# Designing a minibinder against a cyanobacterial nuclease

The target is a cyanobacterial nuclease, or possibly one domain of it. The binder is an 82-residue minibinder with three helices.

Target sequence: MNRATLSLTGLILLLSFPTTATAQSRTTVEVVSTGDGDTLTVKEDGEQFTVRLSCIDAPESTQRGGQASADRLKQLLPKGTNVELRTIEQDRYGRTIAEAYKNGVSVNLQLVQEGQAVVYDKYLDACESRQQKYLDTEARAKSREIGFWAITPQVRKLVTCQVA

Starting binder sequence: QLGGYDRDDPAFRAFVAFLDTALLYYEEFLEALEEGDTPAARAIYEHMLREYRANQRRFAPYRDIMDEEYLELLRLAEEALQ

Structure prediction before any mutation:
């Protein structure tokens, strides 16, 4: 939260902080389909493109735990759903790296909370200022033994990433 | 207040996840308010309220805990929005 400072001296106004500049630009898109637990296809004004959910990693749908993650993402974001994207960057494959919001709540974080995705620790910069929230959310899911964290240690190693 | 329940019961584990998700929503609500994004904060509050109402039958065995924890988050959020 930023606050503009009004001052009678005038010179202090040069130190004021904008209040609206911190809002991230979000765009509304429509879900066309979902893939693995961290990937979906969307459209905006008729143009389709691939979104890779930022900051998280889900097992591939062909691996143990991957179908559950993919099914959960599809349940959260069925075809025709409107979502808001906060785009961070595009990757070298042309995918849009973004945090996806439904009803104001990050689907990325919700998947981590439910043990359906892990924090992508090799590139924590993709979390930007939200790194600690993602790590705390993952720690909570792990301590509650939810989703991936509810299964045997051998399977956990197959579907989880190392924390750097 | 979860010590009297079977930790391996899938229904109980789903309920704990539901409460943890409510807390996550509330934290996101507070961040939206701190950023001055009142429309986003209100959208989160309305979603939390819909989830609370929609899950009453599903989590009926845990109603005392839900009313103590989830409803309290809703009351705090509503107060912050006025």
């Amino acid at each position: 939260m930023n606050r503009a400072t009004l001052s009678l001296t005038g010179l202090i106004l040069l130190l004021s902080f904008p209040t609206t500049a911190t809002a991230q630009s979000r765009t509304t898109v429509e879900v066309v389909s979902t893939g693995d637990g961290d990937t979906l296809t969307v459209k905006e004004d008729g143009e389709q493109f691939t979104v890779r959910l930022s900051c998280i990693d889900a097992p591939e749908s062909t691996q143990r735990g991957g179908q559950a993650s993919a099914d959960r993402l599809k349940q959260l974001l069925p075809k025709g759903t409107n979502v808001e994207l906060r785009t961070i960057e595009q990757d070298r494959y042309g995918r849009t790296i973004a945090e996806a919001y439904k009803n104001g709540v990050s689907v990325n974080l919700q998947l981590v909370q439910e043990g359906q995705a892990v924090v992508y620790d090799k590139y924590l910069d993709a979390c930007e200022s939200r790194q600690q929230k993602y790590l705390d959310t993952e720690a909570r899911a792990k301590s509650r033994e939810i989703g991936f964290w509810a299964i045997t240690p051998q399977v956990r190693k197959l579907v989880t990433c190392q924390v750097a | 207040q979860l010590g009297g329940y079977d930790r391996d019961d899938p229904a109980f584990r789903a309920f704990v996840a539901f409460l943890d998700t409510a807390l996550l929503y509330y934290e996101e609500f507070l961040e939206a308010l701190e950023e001055g994004d009142t429309p986003a904060a209100r959208a989160i509050y309305e979603h939390m309220l819909r989830e609370y109402r929609a899950n009453q039958r599903r989590f009926a065995p845990y109603r005392d805990i839900m009313d103590e924890e989830y409803l309290e988050l809703l009351r705090l959020a509503e107060e912050a929005l006025q």

The site combines helices and loops. The binder's first helix lies across the target's Leu109, Gln110 and Gln113 and presents acidic side chains to its Arg130, Lys133, Arg140 and Arg144. The second helix meets a target loop containing Asn103, Gly104 and Val105.

All structures and binding effects described here are computed, and none is measured. Each round changes the reference, meaning the best design so far, and is judged against it. The starting binder is the first reference.

## Round 1: D20L

Here is what D20L does to this binder: it leaves predicted affinity about the same. Asp20, in the first helix, forms a salt bridge with the target's Arg144 and a backbone hydrogen bond with Gln113. Leucine loses both, but still packs against Arg140 and Arg144 and reaches the target's Ile146. The added nonpolar contact may offset the lost polar ones. The reference keeps Asp20.

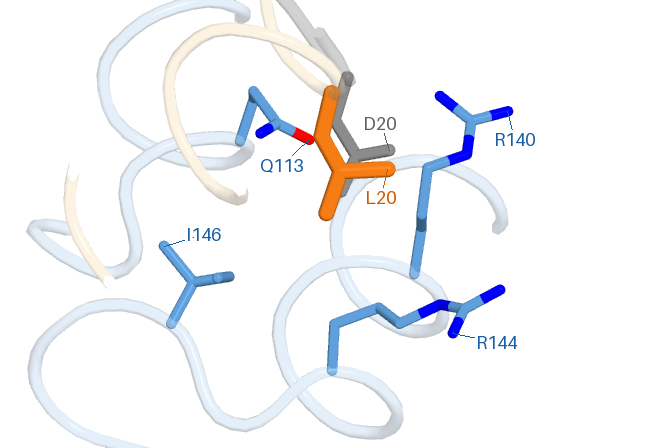
D20L beside the target's Gln113, Arg140, Arg144 and Ile146, with the old side chain gray, the new one orange and target residues blue. The close-ups each come from a single predicted structure, whose polar contacts are dashed; some don't hold up in repeat predictions, and the text doesn't count them.

## Round 2: E28N + R50Y

The predicted outcome of E28N + R50Y is a much less stable complex. Glu28, in the first helix, forms salt bridges with the target's Arg130 and Lys133, while Arg50, in the second, hydrogen-bonds to its Asn103. The variant has no reliable bound position, so its contacts cannot be read. Removing an acid from a basic patch is a plausible cause, but the two changes cannot be separated. Both are dropped.

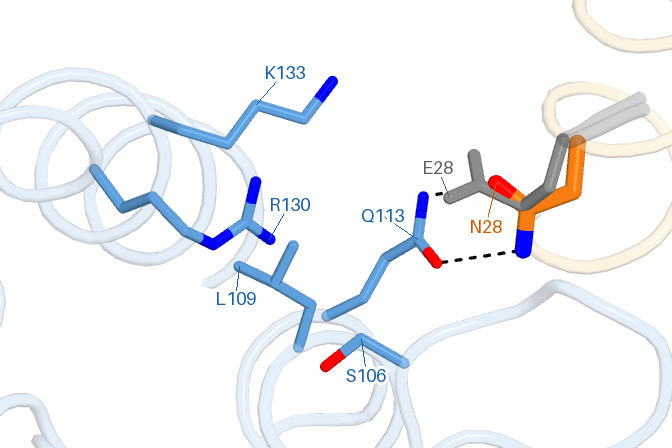
E28N with the target's Ser106, Leu109, Gln113, Arg130 and Lys133.

## Round 3: L24F

Should L24F be adopted, the target is expected to be held about equally tightly. Leu24, in the first helix, rests on the target's Leu109 and Gln113. The larger phenylalanine also reaches Val105 and Gln110, but the binder shifts and loses contacts with the target's Arg140 and Arg144. Local gains appear to be paid for further along the helix. Leu24 stays.

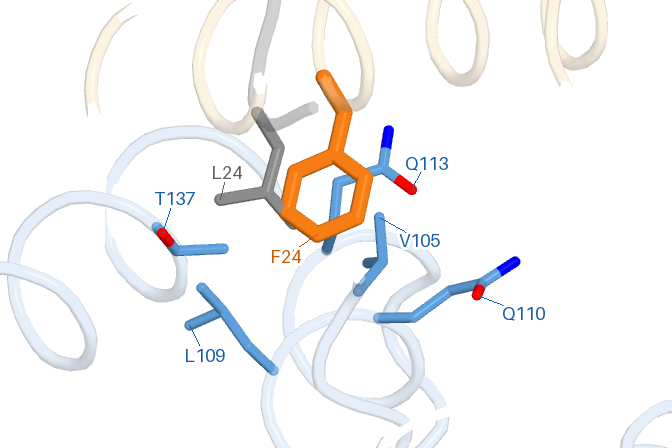
L24F among the target's Val105, Leu109, Gln110, Gln113 and Thr137.

## Round 4: A40R

Introduced into the reference, A40R produces a large gain in predicted binding. Ala40, in the second helix, has no lasting contact with the target. Arginine is long enough to pack against the target's Tyr101 and Gly104 and to hydrogen-bond to the Gly104 backbone. The binder shifts, and its Asp37 gains a salt bridge with the target's Arg26.

Arg40 also sits near the target's Arg26 and Arg130, where like charges should repel, but the new contacts apparently outweigh that cost. This design becomes the reference.

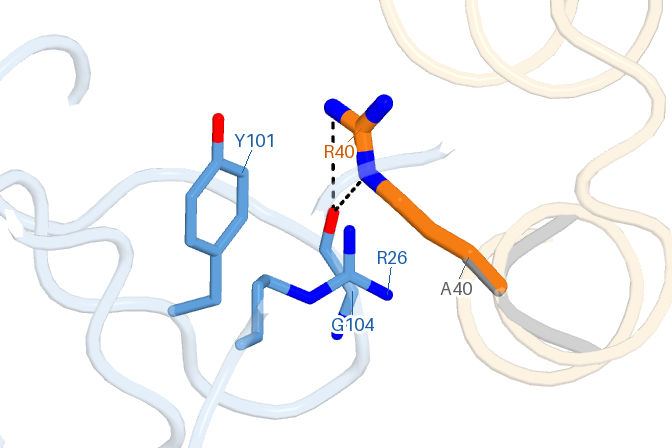
A40R with the target's Arg26, Tyr101 and Gly104, the old binder superimposed on the new pose.

## Round 5: L76F

Here is what L76F does: it keeps predicted affinity roughly level. Leu76, in the third helix, packs against Ile12 near the target's N-terminus. With phenylalanine the binder shifts and the position has no consistent contact, which suggests that the original one contributes little. Leu76 is retained.

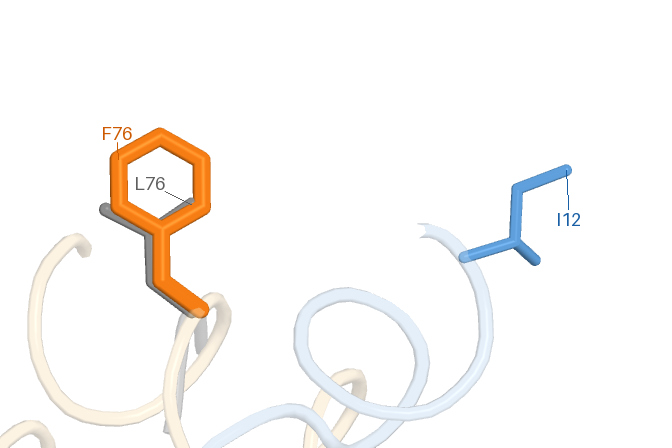
L76F and the target's Ile12.

## Round 6: Y25R

The computed outcome of Y25R is a strongly destabilized complex. Tyr25, in the first helix, packs against the target's Val105. Arginine does too, and the binder's Glu28 gains a contact there, so the contacts alone do not explain the loss. One possibility is that a charged group is costly to bury beside valine, especially on an already basic surface. Tyr25 stays.

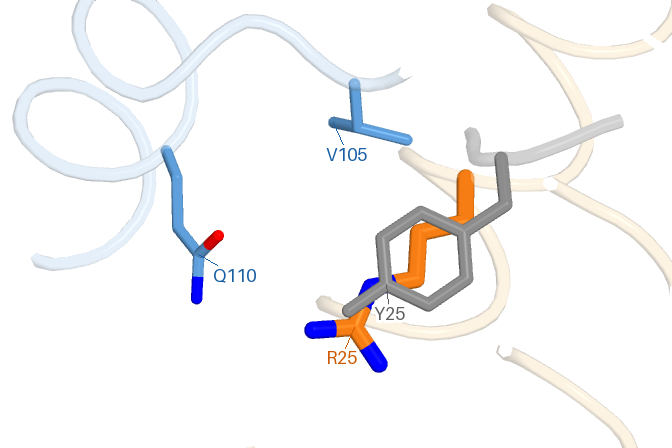
Y25R beside the target's Val105 and Gln110.

## Round 7: H47F + I65S

Should H47F + I65S be adopted, the predicted hold on the target is about as tight as before. His47, in the second helix, packs against the target's Asn103 and hydrogen-bonds to it. Phenylalanine cannot make that bond, but keeps the packing and adds Val105, which may be an even trade. Position 65, in the third helix, has no persistent target contact as either residue. Neither change is kept.

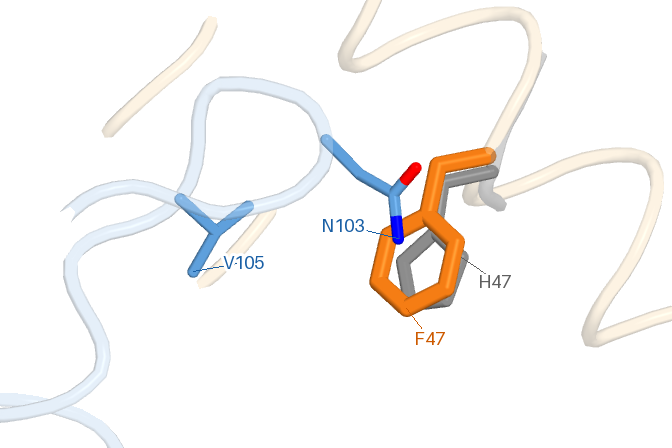
H47F with the target's Asn103 and Val105.

## Round 8: E69L

Introduced into the reference, E69L produces a loss in predicted binding. Glu69, in the third helix, only grazes the target's Leu6, Ser7 and Leu8. Leucine makes no regular contact, while the binder's Asp37 picks up the target's Ala23. These small differences offer no clear explanation, though losing a negative charge may matter against a basic site. Glu69 remains.

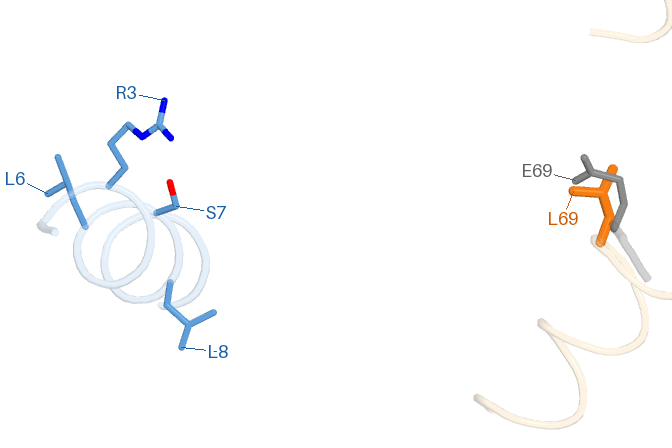
E69L with the target's Arg3, Leu6, Ser7 and Leu8.

## Round 9: E28D

Here is what E28D does to this binder: it sharply lowers predicted affinity. In the current reference, Glu28 packs against the target's Leu109 as well as pairing with Arg130 and Lys133. Aspartate, one methylene shorter, keeps the salt bridges but loses the packing, and the binder shifts.

Charge alone therefore seems insufficient. Glutamate's length may let it reach its partners without displacing the helix, which would also fit the result with the similarly short asparagine in round 2. Glu28 stays.

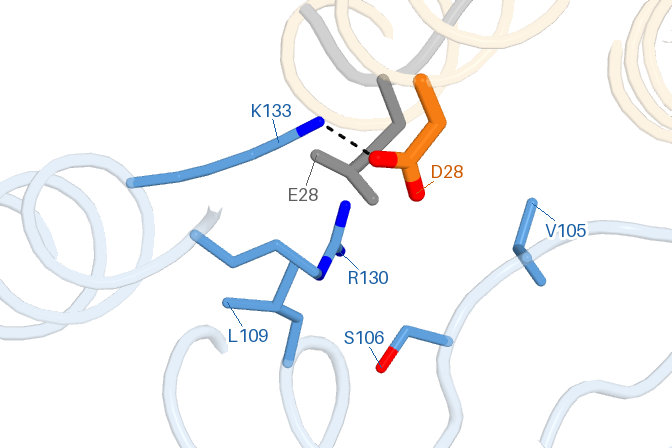
E28D with the target's Val105, Ser106, Leu109, Arg130 and Lys133.

## Round 10: G3Y

The predicted outcome of G3Y is an essentially unchanged complex. Position 3 lies in the binder's N-terminal loop, where neither glycine nor tyrosine settles against the target. An aromatic ring presumably adds little without a surface to cover. Gly3 is kept.

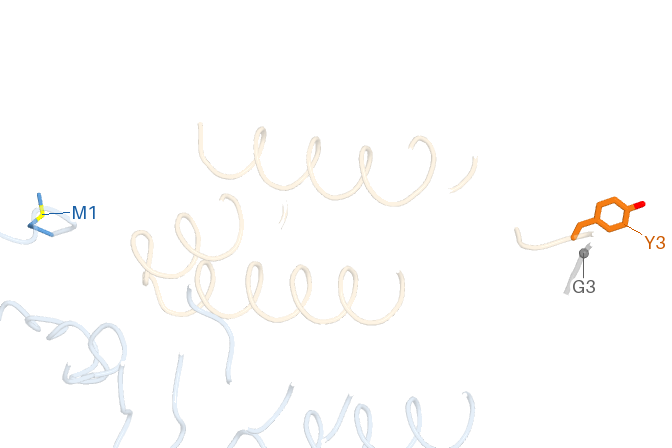
G3Y and the target's Met1.

## Round 11: L2E

Should L2E be adopted, the target is predicted to be held about equally well. Leu2, in the same loop, makes a backbone hydrogen bond with the target's Arg3. Glutamate instead forms a salt bridge with its Arg144. The charges match, but an ion pair on a presumably mobile terminus may be worth little. Leu2 stays.

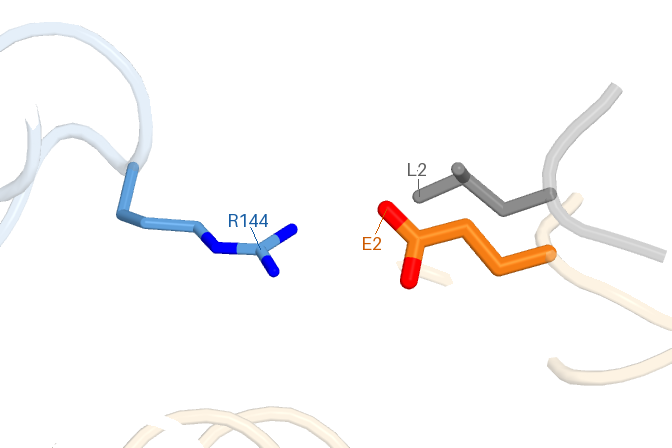
L2E and the target's Arg144.

## Round 12: V16L

Introduced into the reference, V16L produces no net change in predicted binding. Val16, in the first helix, packs against the target's Arg144, whose long side chain offers some nonpolar surface. Leucine is larger yet only brushes that residue, so the extra carbon seems to bring no better fit. The reference is unchanged.

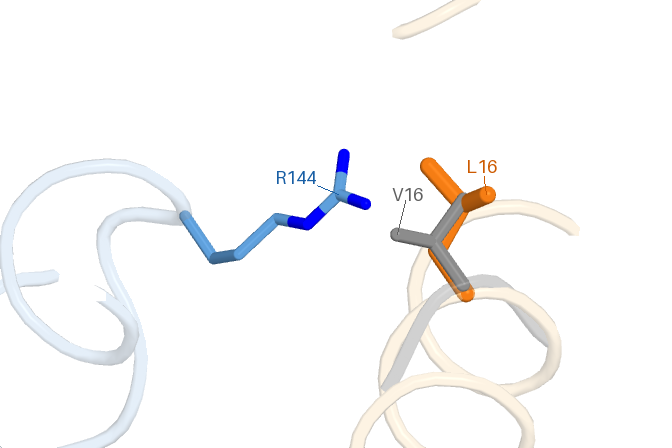
V16L beside the target's Arg144.

## Round 13: Q1E

Here is what Q1E does: it leaves computed affinity about where it was. The binder's first residue has no stable target contact as glutamine or glutamate, so the added charge finds no lasting partner. Gln1 is retained.

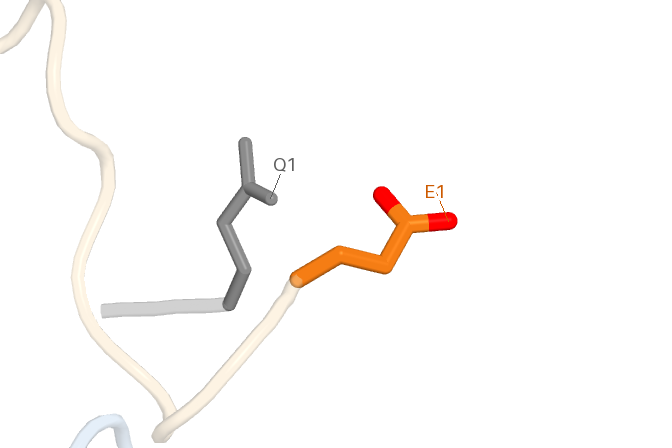
Q1E with the old binder superimposed on the new pose and no target residue close enough to draw.

## Round 14: V16L + T21V

The predicted outcome of V16L + T21V is a more stable complex. Both positions lie in the first helix. Leu16 packs against the target's Arg144, as valine does. Thr21 only skims the target's Gln113, whereas Val21 packs against its Glu114.

Elsewhere, the binder's Ala17, Leu23 and Leu24 gain packing on the target's Ile146, Arg140 and Gln110, respectively. In exchange, Asp20 loses its backbone hydrogen bond to Gln113, Glu28 its packing on Leu109, and Glu31 its salt bridge with Lys133.

Because V16L alone is neutral on the same reference, the gain points to T21V, either by itself or together with Leu16. Replacing threonine's hydroxyl with a methyl group may help the helix seat more snugly. Both changes enter the reference.

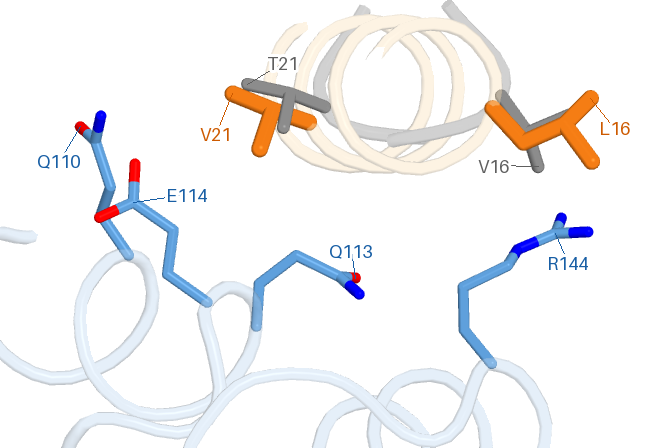
V16L + T21V with the target's Gln110, Gln113, Glu114 and Arg144.

## Round 15: I44H

Should I44H be adopted, the target is expected to be held far more weakly. Ile44, in the second helix, packs against the target's Gly104 and Val105. With histidine, no dependable binding arrangement emerges. A flat, polar ring probably cannot replace a branched hydrocarbon against this loop, though there are no new contacts to confirm it. Ile44 stays.

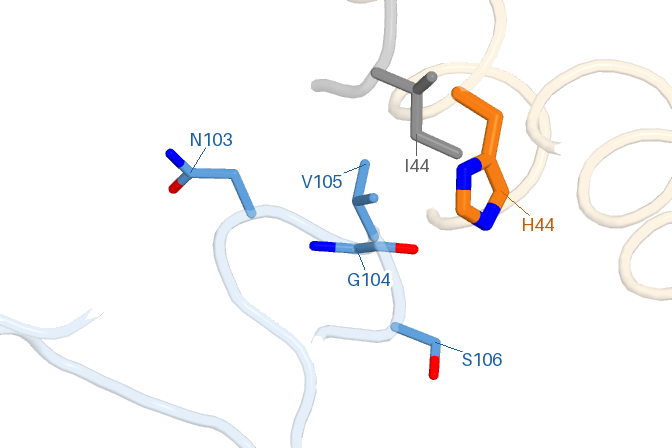
I44H with the target's Asn103, Gly104, Val105 and Ser106.

## Round 16: M66L

Introduced into the reference, M66L makes no real difference to predicted binding. Position 66 is in the third helix, and neither residue engages the target consistently. This looks like a conservative nonpolar swap away from the interface. Met66 remains.

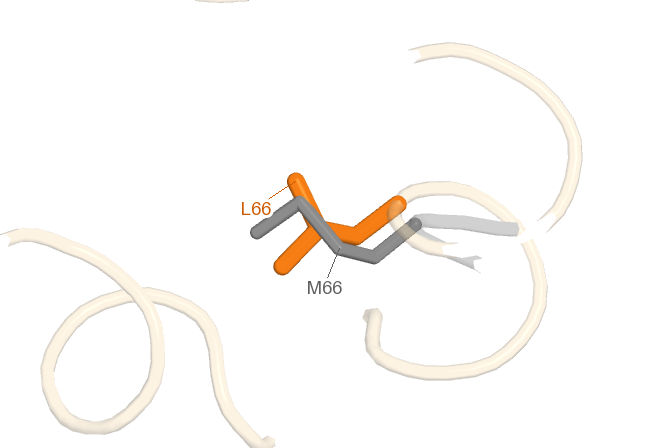
M66L, with no target residue near enough to draw.

## Round 17: Y25M

Here is what Y25M does to this binder: it keeps predicted affinity about the same. In this reference, Tyr25 packs against the target's Val105 and Gln110 and hydrogen-bonds to Gln110. Methionine keeps only the Val105 contact. Meanwhile, the binder's Asp20 gains packing on Arg144, and Glu31 replaces Glu27 as a partner for the target's Lys133.

Read alongside Y25R, this suggests that uncharged packing on Val105 matters more than the ring or its hydroxyl. Tyr25 is kept.

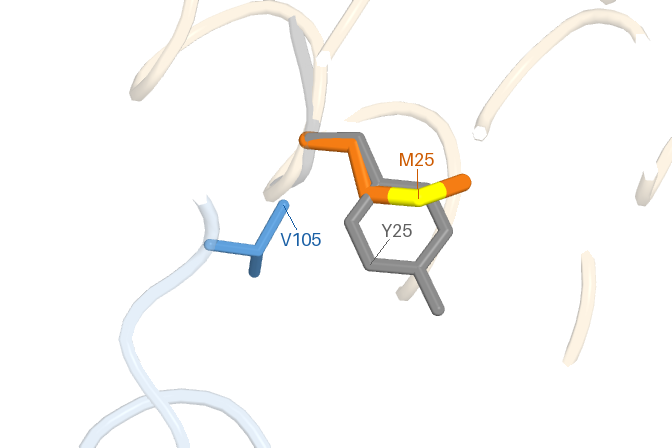
Y25M beside the target's Val105, the old binder superimposed on the new pose.

## The final design

The best design comes from round 14 and carries V16L + T21V + A40R. It is predicted to bind far better than the starting binder, and its interface is modelled with confidence.

Final binder sequence: QLGGYDRDDPAFRAFLAFLDVALLYYEEFLEALEEGDTPRARAIYEHMLREYRANQRRFAPYRDIMDEEYLELLRLAEEALQ

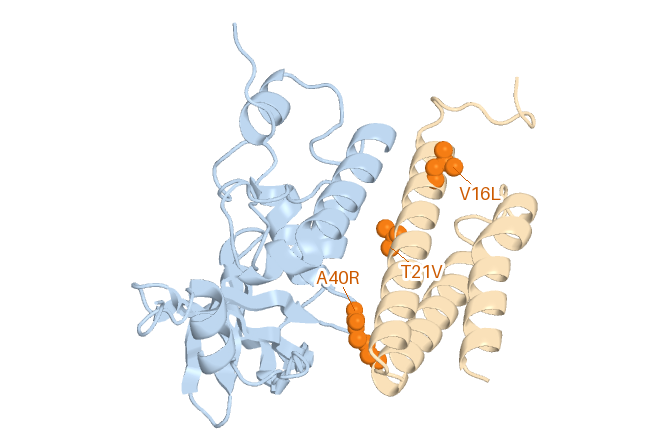
The whole final complex, with the target pale blue, the binder pale orange and side chains that differ from the start as orange spheres.

## What this target wants from a binder

Along the first helix, the predictions favor a largely nonpolar strip with acids beside it. The binder's Leu16, Ala17, Val21, Leu23 and Leu24 cover the target's helical surface and the loop around Ile146. Position 25 suits an uncharged side chain, tyrosine or methionine, against the target's Val105. The binder's Asp20, Glu27, Glu28 and Glu31 meet the target's Arg130, Lys133, Arg140 and Arg144. Position 20 tolerates leucine, but position 28 appears to need glutamate's length, and in the final model Glu28 also hydrogen-bonds to the target's Ser106 backbone.

On the second helix, the predictions favor arginine at 40, reaching the target's Tyr101 and Gly104, and nonpolar isoleucine at 44, against Gly104 and Val105. The binder's His47 and Arg50 hydrogen-bond to the target's Asn103, while Asp37, in the preceding loop, pairs with its Arg26.

The predictions argue against a shorter side chain at 28, arginine at 25, histidine at 44 and, for less clear reasons, leucine at 69. None of the changes tried in the binder's N-terminal loop or third helix brings a predicted gain.